Engineer: The target is LptB, the lipopolysaccharide export system ATP-binding protein.

Target sequence: MSRNPLLEVRNVVKIFGGFRALDGISFSLERGEILGLVGPNGSGKTTCINVISGLYKPDGGQVIFANRHVAGNAPHHMARLGINRTFQIPKPFHDLTVAQNILVVHSTHKQNTIGDPLEFVGLQEFATRKASSLTSGQQKLLDLARALASSPSLLLIDELAAGLSPSELDDVAHKLQLLASKGISLLVVEHLLGFVNQLTQRVIVMNAGKEIFEGNLTSAAKDEQVIEIYLGR

Starting binder: MTKEEKVKKIEELVKEMEEKANEYIKDEELKNIAKIMLKEFFDLVKESDLEEAKKKLALQLIWMDILFGPFVDIDEIYNLLNA

A model of the two together, with the target as the first chain:
């Protein structure tokens, strides 16, 4: 708290039909930081990102962003505040071209931290093609470009690694590090530590709706609880 | 409120959004984009269980708010999907 972090998640609870999908999770993210949020399927990491992005209203706790209490705001209000996200399964506007899916950016009077979002993700040559013609990996890259087009201060990355080739993952990892170097803060939600290892050494490991480890990735990989969650199942 | 009632209310809001887009958006390409976005949005609302639609439409709601939010209250659609 002494550093005035960009994002604070404080004892956040989310309940679905008596199931505590989030069970009082807490962590913070600093400005310009890449923070990994990892854990096995069912750990609550997707629910956590959905609460932060406004898809779900929490049943308890606080979400503080840029010194504002924001928990319970709708996704479009979160986007106006500077929190945007990619989606695990992107749903672009299929009958629009790749460029048209981004064109709204010009109507919002946004100035680019990263230049042309399509060029940034490597899709500029596909600009005139319909979004429906892209491969699933390319649709994930279009989703990243779309999220960047709003010039967020906090970008939530939701399981981007799935569906990308190893070379695509390497390229995206370098691009995400570049975003952070330019002051965009990243929360990277992933199932496995491999892609996160390319991005950052700071991770939160989730299990059963709560953080069970916070620290560097090397220490996380040696932690007995973390190993049991991933390997001793 | 039944799914049919919610879908009907969402249809009315989409029609209002299209009318206001025609009035307030000057760029002809952006008007065409707005029309396509509204059609794809509403088609998904009609074709899906509304709870499933909410999860699939989060992206579309963000873009619709950017394009339409200056003259339409996107909160009404969001609230109907969550009701």
């Amino acid at each position: 708290m002494s550093r005035n972090p960009l994002l604070e998640v404080r004892n956040v609870v989310k309940i679905f039909g008596g199931f505590r999908a989030l069970d009082g999770i807490s962590f913070s993210l600093e400005r310009g930081e890449i923070l990994g949020l990892v854990g096995p399927n069912g750990s609550g990491k997707t629910t956590c990102i959905n609460v932060i992005s406004g898809l779900y209203k929490p049943d308890g706790g606080q979400v503080i962003f840029a010194n504002r209490h924001v928990a319970g705001n709708a996704p479009h209000h979160m986007a106006r505040l500077g929190i945007n996200r990619t989606f695990q399964i992107p749903k672009p506007f299929h009958d629009l071209t790749v460029a048209q899916n981004i064109l709204v950016v010009h109507s919002t009077h946004k100035q680019n931290t990263i230049g042309d979002p399509l060029e940034f993700v490597g899709l500029q040559e596909f600009a005139t093609r319909k979004a429906s013609s892209l491969t699933s990996g390319q649709q994930k890259l279009l989703d990243l470009a779309r999220a960047l087009a709003s010039s967020p201060s906090l970008l939530l990355i939701d399981e981007l690694a799935a569906g990308l080739s190893p070379s695509e993952l390497d390229d995206v990892a370098h691009k995400l590090q570049l975003l952070a170097s330019k002051g965009i803060s990243l929360l990277v939600v992933e199932h496995l530590l491999g892609f996160v290892n390319q991005l950052t050494q700071r991770v939160i490991v989730m299990n059963a709706g709560k953080e069970i480890f916070e620290g560097n990735l090397t220490s996380a990989a040696k932690d007995e609880q973390v190993i049991e969650i991933y390997l001793g199942r | 409120m039944t799914k049919e009632e919610k879908v009907k209310k969402i249809e009315e809001l989409v029609k209002e959004m299209e009318e206001k887009a025609n009035e307030y958006i000057k760029d002809e390409e952006l008007k065409n984009i707005a029309k396509i976005m509204l059609k794809e949005f509403f088609d998904l609302v009609k074709e899906s269980d509304l709870e499933e639609a909410k999860k699939k439409l989060a992206l579309q709601l963000i873009w619709m708010d950017i394009l339409f939010g200056p003259f339409v209250d996107i909160d009404e659609i969001y609230n109907l999907l969550n009701a």

Analyst: Nothing here is measured; every structure and every effect on binding is a model's prediction.

Engineer: Does the Leu30Thr candidate gain or lose affinity?

Analyst: Neither; predicted affinity is about unchanged. Leu30, in binder helix 2, rests against target Leu103, while the smaller threonine finds no steady partner. That hydrophobic contact appears dispensable. The starting design stays.

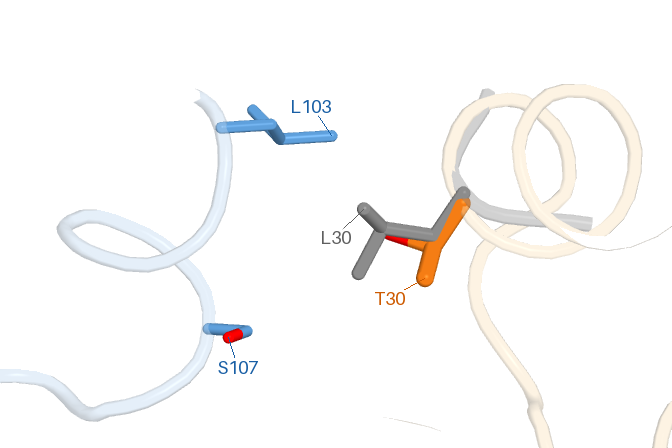
Leu30Thr near target Leu103 and Ser107, with the old side chain gray, the new one orange and target residues blue. In every panel, a dashed line is a polar contact in that particular model; the text goes by what most predictions agree on, which may be fewer bonds.

Engineer: Does Lys55Glu bind more tightly than the starting design?

Analyst: Yes, far more tightly in the prediction. In helix 3, Lys55 only grazes target Tyr56, whereas glutamate lies against it and forms a hydrogen bond. A carboxylate suits a tyrosine hydroxyl, which may explain the gain, though other contacts shift too. The substitution is carried forward.

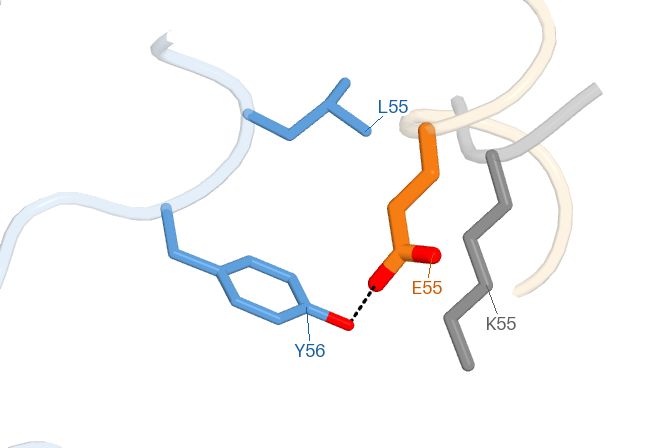
Lys55Glu beside target Leu55 and Tyr56.

Engineer: Is Glu29Val/Tyr78Phe a stronger binder than the best design so far?

Analyst: No, it is predicted to be much weaker and is dropped. Valine nearly loses the contact Glu29 makes with target Leu103. In helix 4, phenylalanine keeps tyrosine's contacts with target Ala74, Pro75 and His76. These small differences don't explain so large a loss, and neither substitution can be singled out.

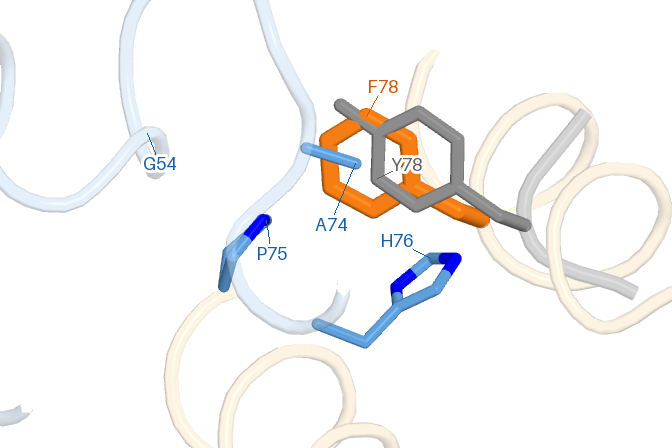
Tyr78Phe with target Gly54, Ala74, Pro75 and His76.

Engineer: Consider Leu59Asn/Gln60His. Does it raise, lower or preserve binding?

Analyst: It lowers predicted binding, so neither is kept. Asn59 retains leucine's contact with target Phe87, leaves target Leu55, and hydrogen-bonds to the target's Arg146 and Lys91 backbone. His60 meets target Phe93 more fully than glutamine does. However, binder Glu55 loses target Tyr56, which may offset those additions.

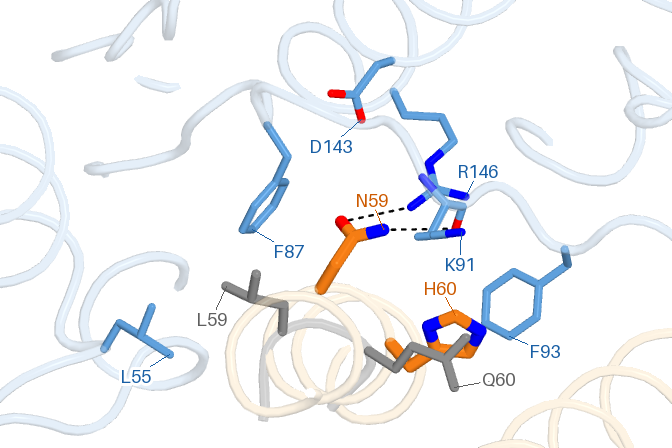
Leu59Asn/Gln60His among target Leu55, Phe87, Lys91, Phe93 and Arg146.

Engineer: Any binding penalty from Leu59Arg/Tyr78Phe?

Analyst: Yes, a large predicted penalty, and the pair is discarded. Unlike leucine, Arg59 forms a salt bridge with target Asp143 and bonds to the target's Ile89 backbone, but its charge sits near target Arg146. Phe78 loses target His76. Repulsion could contribute, as could the missing hydroxyl, since both candidates containing Tyr78Phe fare badly.

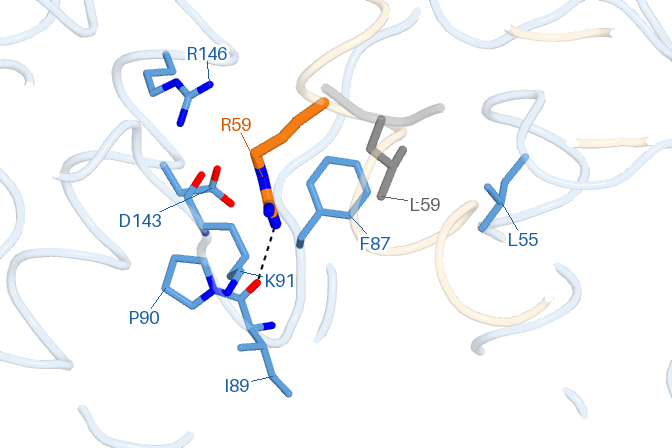
Leu59Arg with target Phe87, Ile89, Asp143 and Arg146.

Engineer: Tell me whether Lys56Gln/Leu59Gln gains or loses affinity.

Analyst: It gains predicted affinity. Gln56 stays against target Lys91 without lysine's like charge. Gln59 keeps target Phe87, trades target Leu55 for Pro90 and Lys91, and hydrogen-bonds to the target backbone at Ile89 and Lys91. Reduced repulsion, the new bonds or both may outweigh binder Glu55 losing target Tyr56. Both substitutions are carried forward.

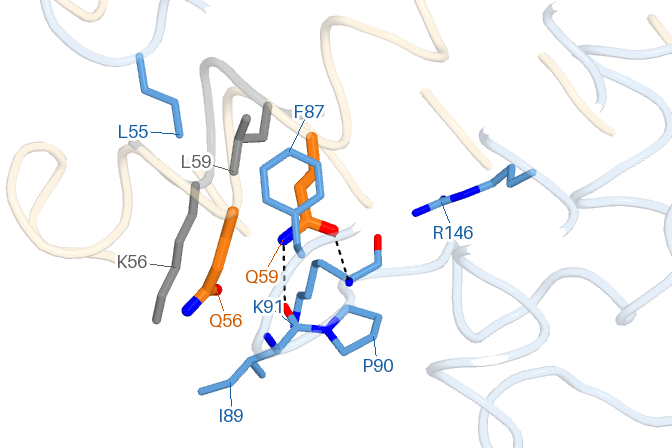
Lys56Gln/Leu59Gln near target Phe87, Ile89, Pro90 and Lys91.

Engineer: Does Trp63Tyr bind more tightly than that design?

Analyst: Yes, the model predicts tighter binding. Either ring, projecting from helix 3, contacts target Val105 and Arg146. Tyrosine gives up target Phe93 but hydrogen-bonds to the backbone of target Ala147, while binder Met64 takes up the Phe93 contact. The site seems to suit a smaller ring with a polar tip. Tyr63 joins the best design so far.

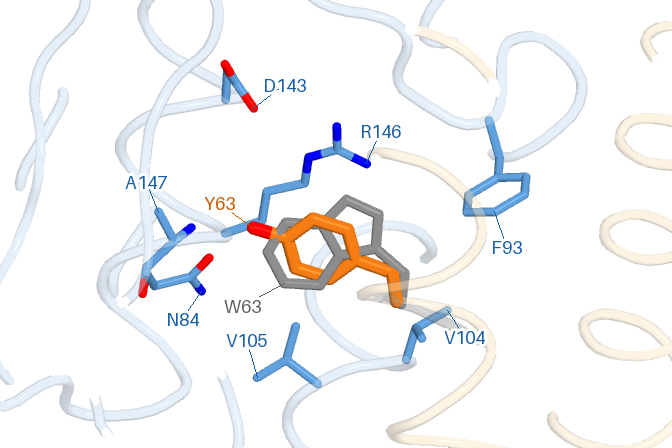
Trp63Tyr among target Phe93, Val105, Arg146 and Ala147.

Engineer: Is Pro70Asp/Asp75Arg a stronger binder?

Analyst: No, far weaker by prediction, so it is set aside. Binder loop position 70 hardly reaches the target with either residue. Asp75 in helix 4 hydrogen-bonds to target His76 and His77, which arginine merely brushes. Losing those bonds is a plausible cause, though replacing proline could also alter the loop.

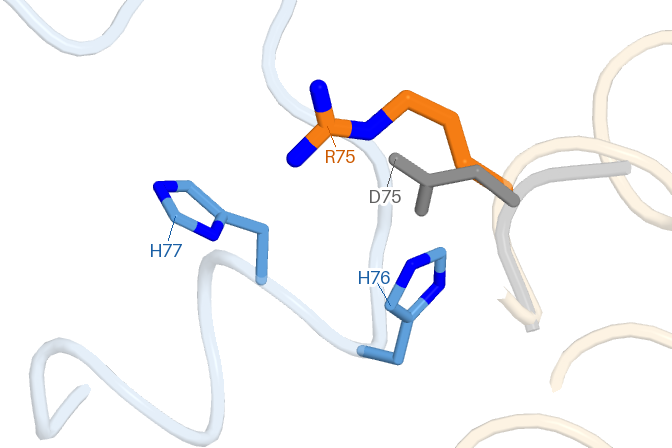
Asp75Arg beside target His76 and His77.

Engineer: Does Ile36Leu raise, lower or preserve binding?

Analyst: It roughly preserves computed binding. Isoleucine touches target Asp95 and Leu96, while leucine keeps only the latter, and binder Glu40 adds a hydrogen bond to target His94. Either hydrophobic shape seems acceptable, and Ile36 remains.

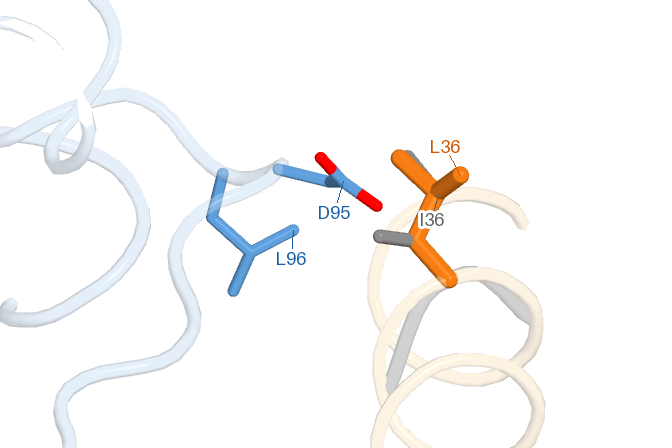
Ile36Leu next to target Asp95 and Leu96.

Engineer: Is there a penalty for Met37Val?

Analyst: None is predicted, and no bonus either. Methionine reaches target Phe93 and Val104; the shorter valine reaches only Phe93. Binder Leu67 picks up target Val104, so neighbors may compensate. Met37 stays.

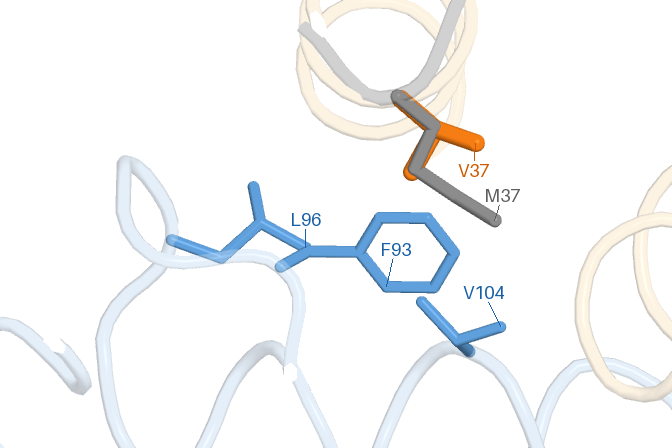
Met37Val with target Phe93, Leu96 and Val104.

Engineer: Does Asp65Leu/Tyr78Glu gain or lose affinity?

Analyst: It loses a great deal of predicted affinity and is not kept. Leu65 still touches target His76 but cannot make aspartate's salt bridge to target Arg80. Glu78 abandons the ring's contacts with target Ala74, Pro75 and His76, and only skims target Leu55. Either loss could matter.

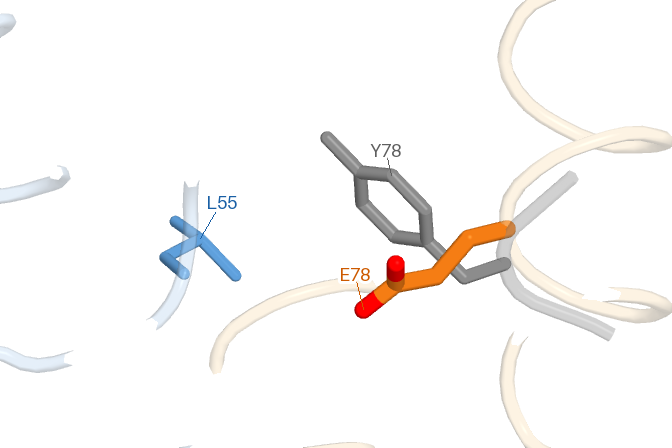
Tyr78Glu near target Leu55, with the old binder laid onto the new pose.

Engineer: Does Glu55Thr bind more tightly than the best design so far?

Analyst: No, about as tightly in the model. Glu55 now rests on target Leu55, while threonine has only glancing contact with target Leu55 and Phe87. Glutamate's bond to target Tyr56 is already absent, which may be why replacing it costs so little. Glu55 is retained.

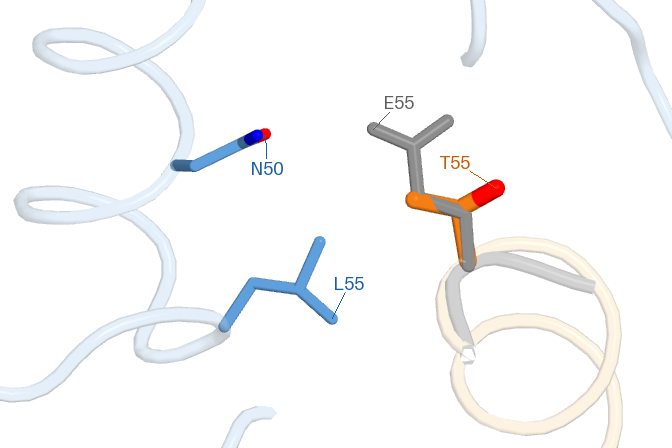
Glu55Thr near target Asn50 and Leu55.

Engineer: Is Asp65Lys/Gly69Asp a stronger binder?

Analyst: No, it is expected to be much weaker and is dropped. Lys65 keeps target His76 but replaces the salt bridge to target Arg80 with a probably repulsive pairing. Gly69 grazes that arginine, while Asp69 has no stable contact. Both candidates that remove Asp65 do poorly, though neither isolates it.

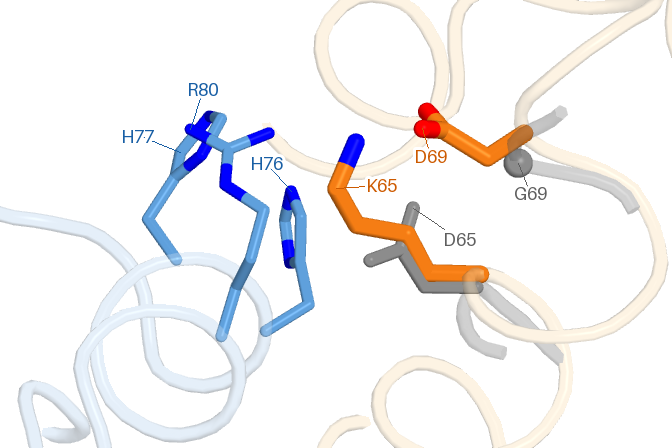
Asp65Lys/Gly69Asp with target His76, His77 and Arg80.

Engineer: Consider Ile74Tyr. What happens to binding?

Analyst: Predicted binding falls, so Ile74 stays. Isoleucine sits against target His76, which tyrosine scarcely reaches, and binder Asp75 loses its packing against target His77. The bulky ring may fit poorly here, even though binder Tyr78 gains a bond to the backbone of target Gly54.

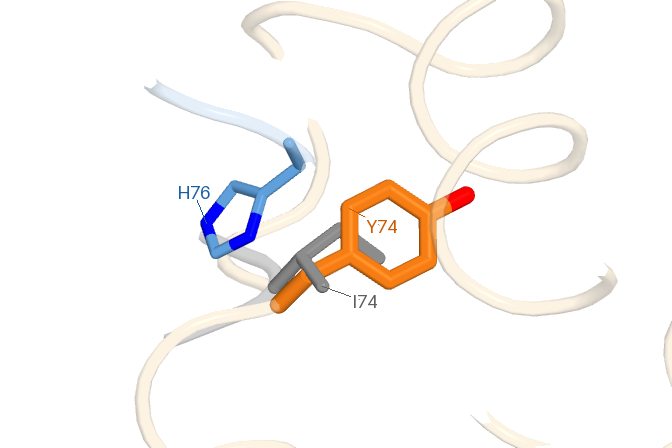
Ile74Tyr beside target His76.

Engineer: Any penalty from Glu40Tyr/Met64Trp?

Analyst: Yes, a heavy one in the prediction, and neither is kept. Glu40 contacts target Phe93 and hydrogen-bonds to the target backbone at His94 and Asp95, despite the latter's like charge. Tyr40 only leans on target His94. Position 64 touches target Phe93 either way. The lost backbone bonds are a likely cause, but tryptophan's bulk may contribute.

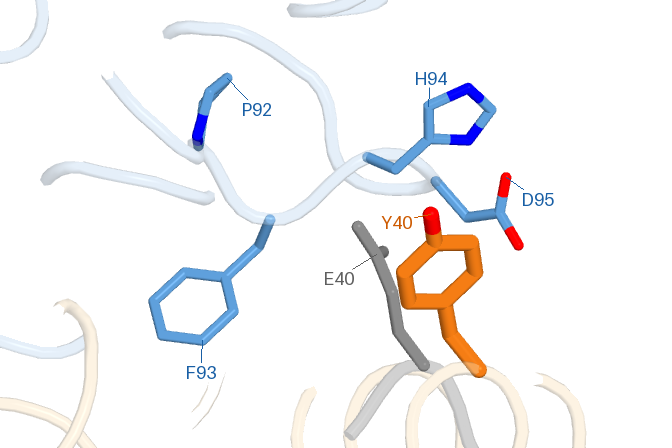
Glu40Tyr along target Pro92, Phe93, His94 and Asp95.

Engineer: Does Asp75Pro gain or lose affinity?

Analyst: It loses predicted affinity sharply, so Asp75 remains. Proline touches target His76 but cannot replace aspartate's hydrogen bonds to target His76 and His77. Binder Lys54 also loses its hold on target Leu55. As with arginine here, the missing histidine bonds probably matter, and proline may additionally distort helix 4.

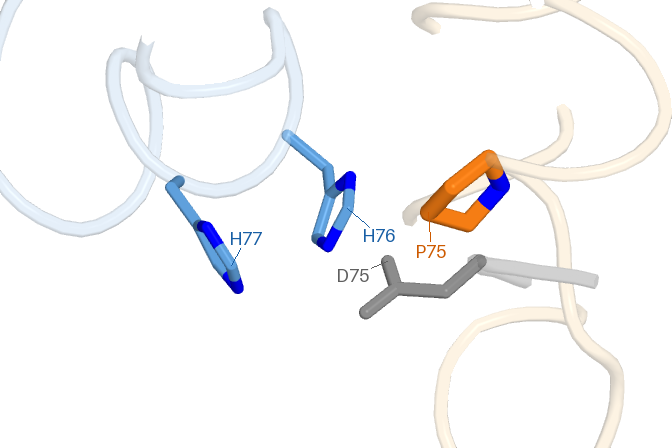
Asp75Pro beside target His76 and His77.

Engineer: Which design is best overall?

Analyst: The one carrying Lys55Glu/Lys56Gln/Leu59Gln/Trp63Tyr, all in helix 3. It is predicted to bind far better than the start, with a confidently modelled interface.

Final binder: MTKEEKVKKIEELVKEMEEKANEYIKDEELKNIAKIMLKEFFDLVKESDLEEAKEQLAQQLIYMDILFGPFVDIDEIYNLLNA

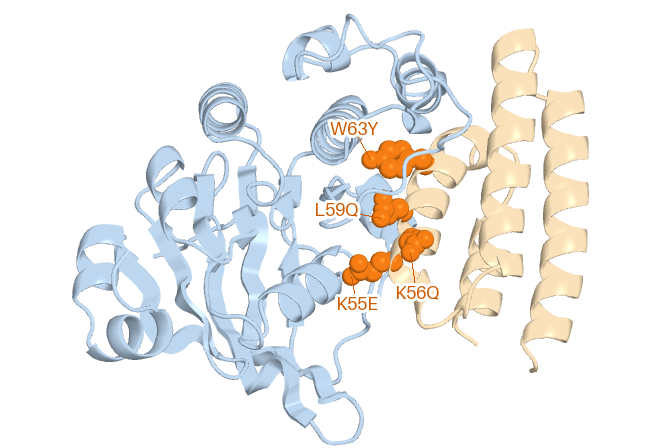
The final complex, with the target pale blue, the binder pale orange and side chains that differ from the start as orange spheres.

Engineer: What does this target want from a binder?

Analyst: In helix 3, the predictions favor neutral, polar side chains: glutamines at 56 and 59, supported as a pair, facing target Ile89 to Lys91, and tyrosine at 63 reaching the backbone of target Ala147. At 55 they favor glutamate over lysine, although threonine serves about equally in the final background.

Around target His76, they favor Asp75 for hydrogen bonding and an aliphatic Ile74. Paired substitutions suggest, less firmly, keeping Tyr78 against target Pro75, Asp65 opposite target Arg80, and Glu40 on the target backbone at His94 and Asp95. The hydrophobic binder positions 30, 36 and 37 tolerate modest changes.

The predictions argue against positive charge near target Arg80, Lys91 or Arg146, a bulky ring at binder position 74, and giving up the acidic side chains at binder positions 40, 65 and 75.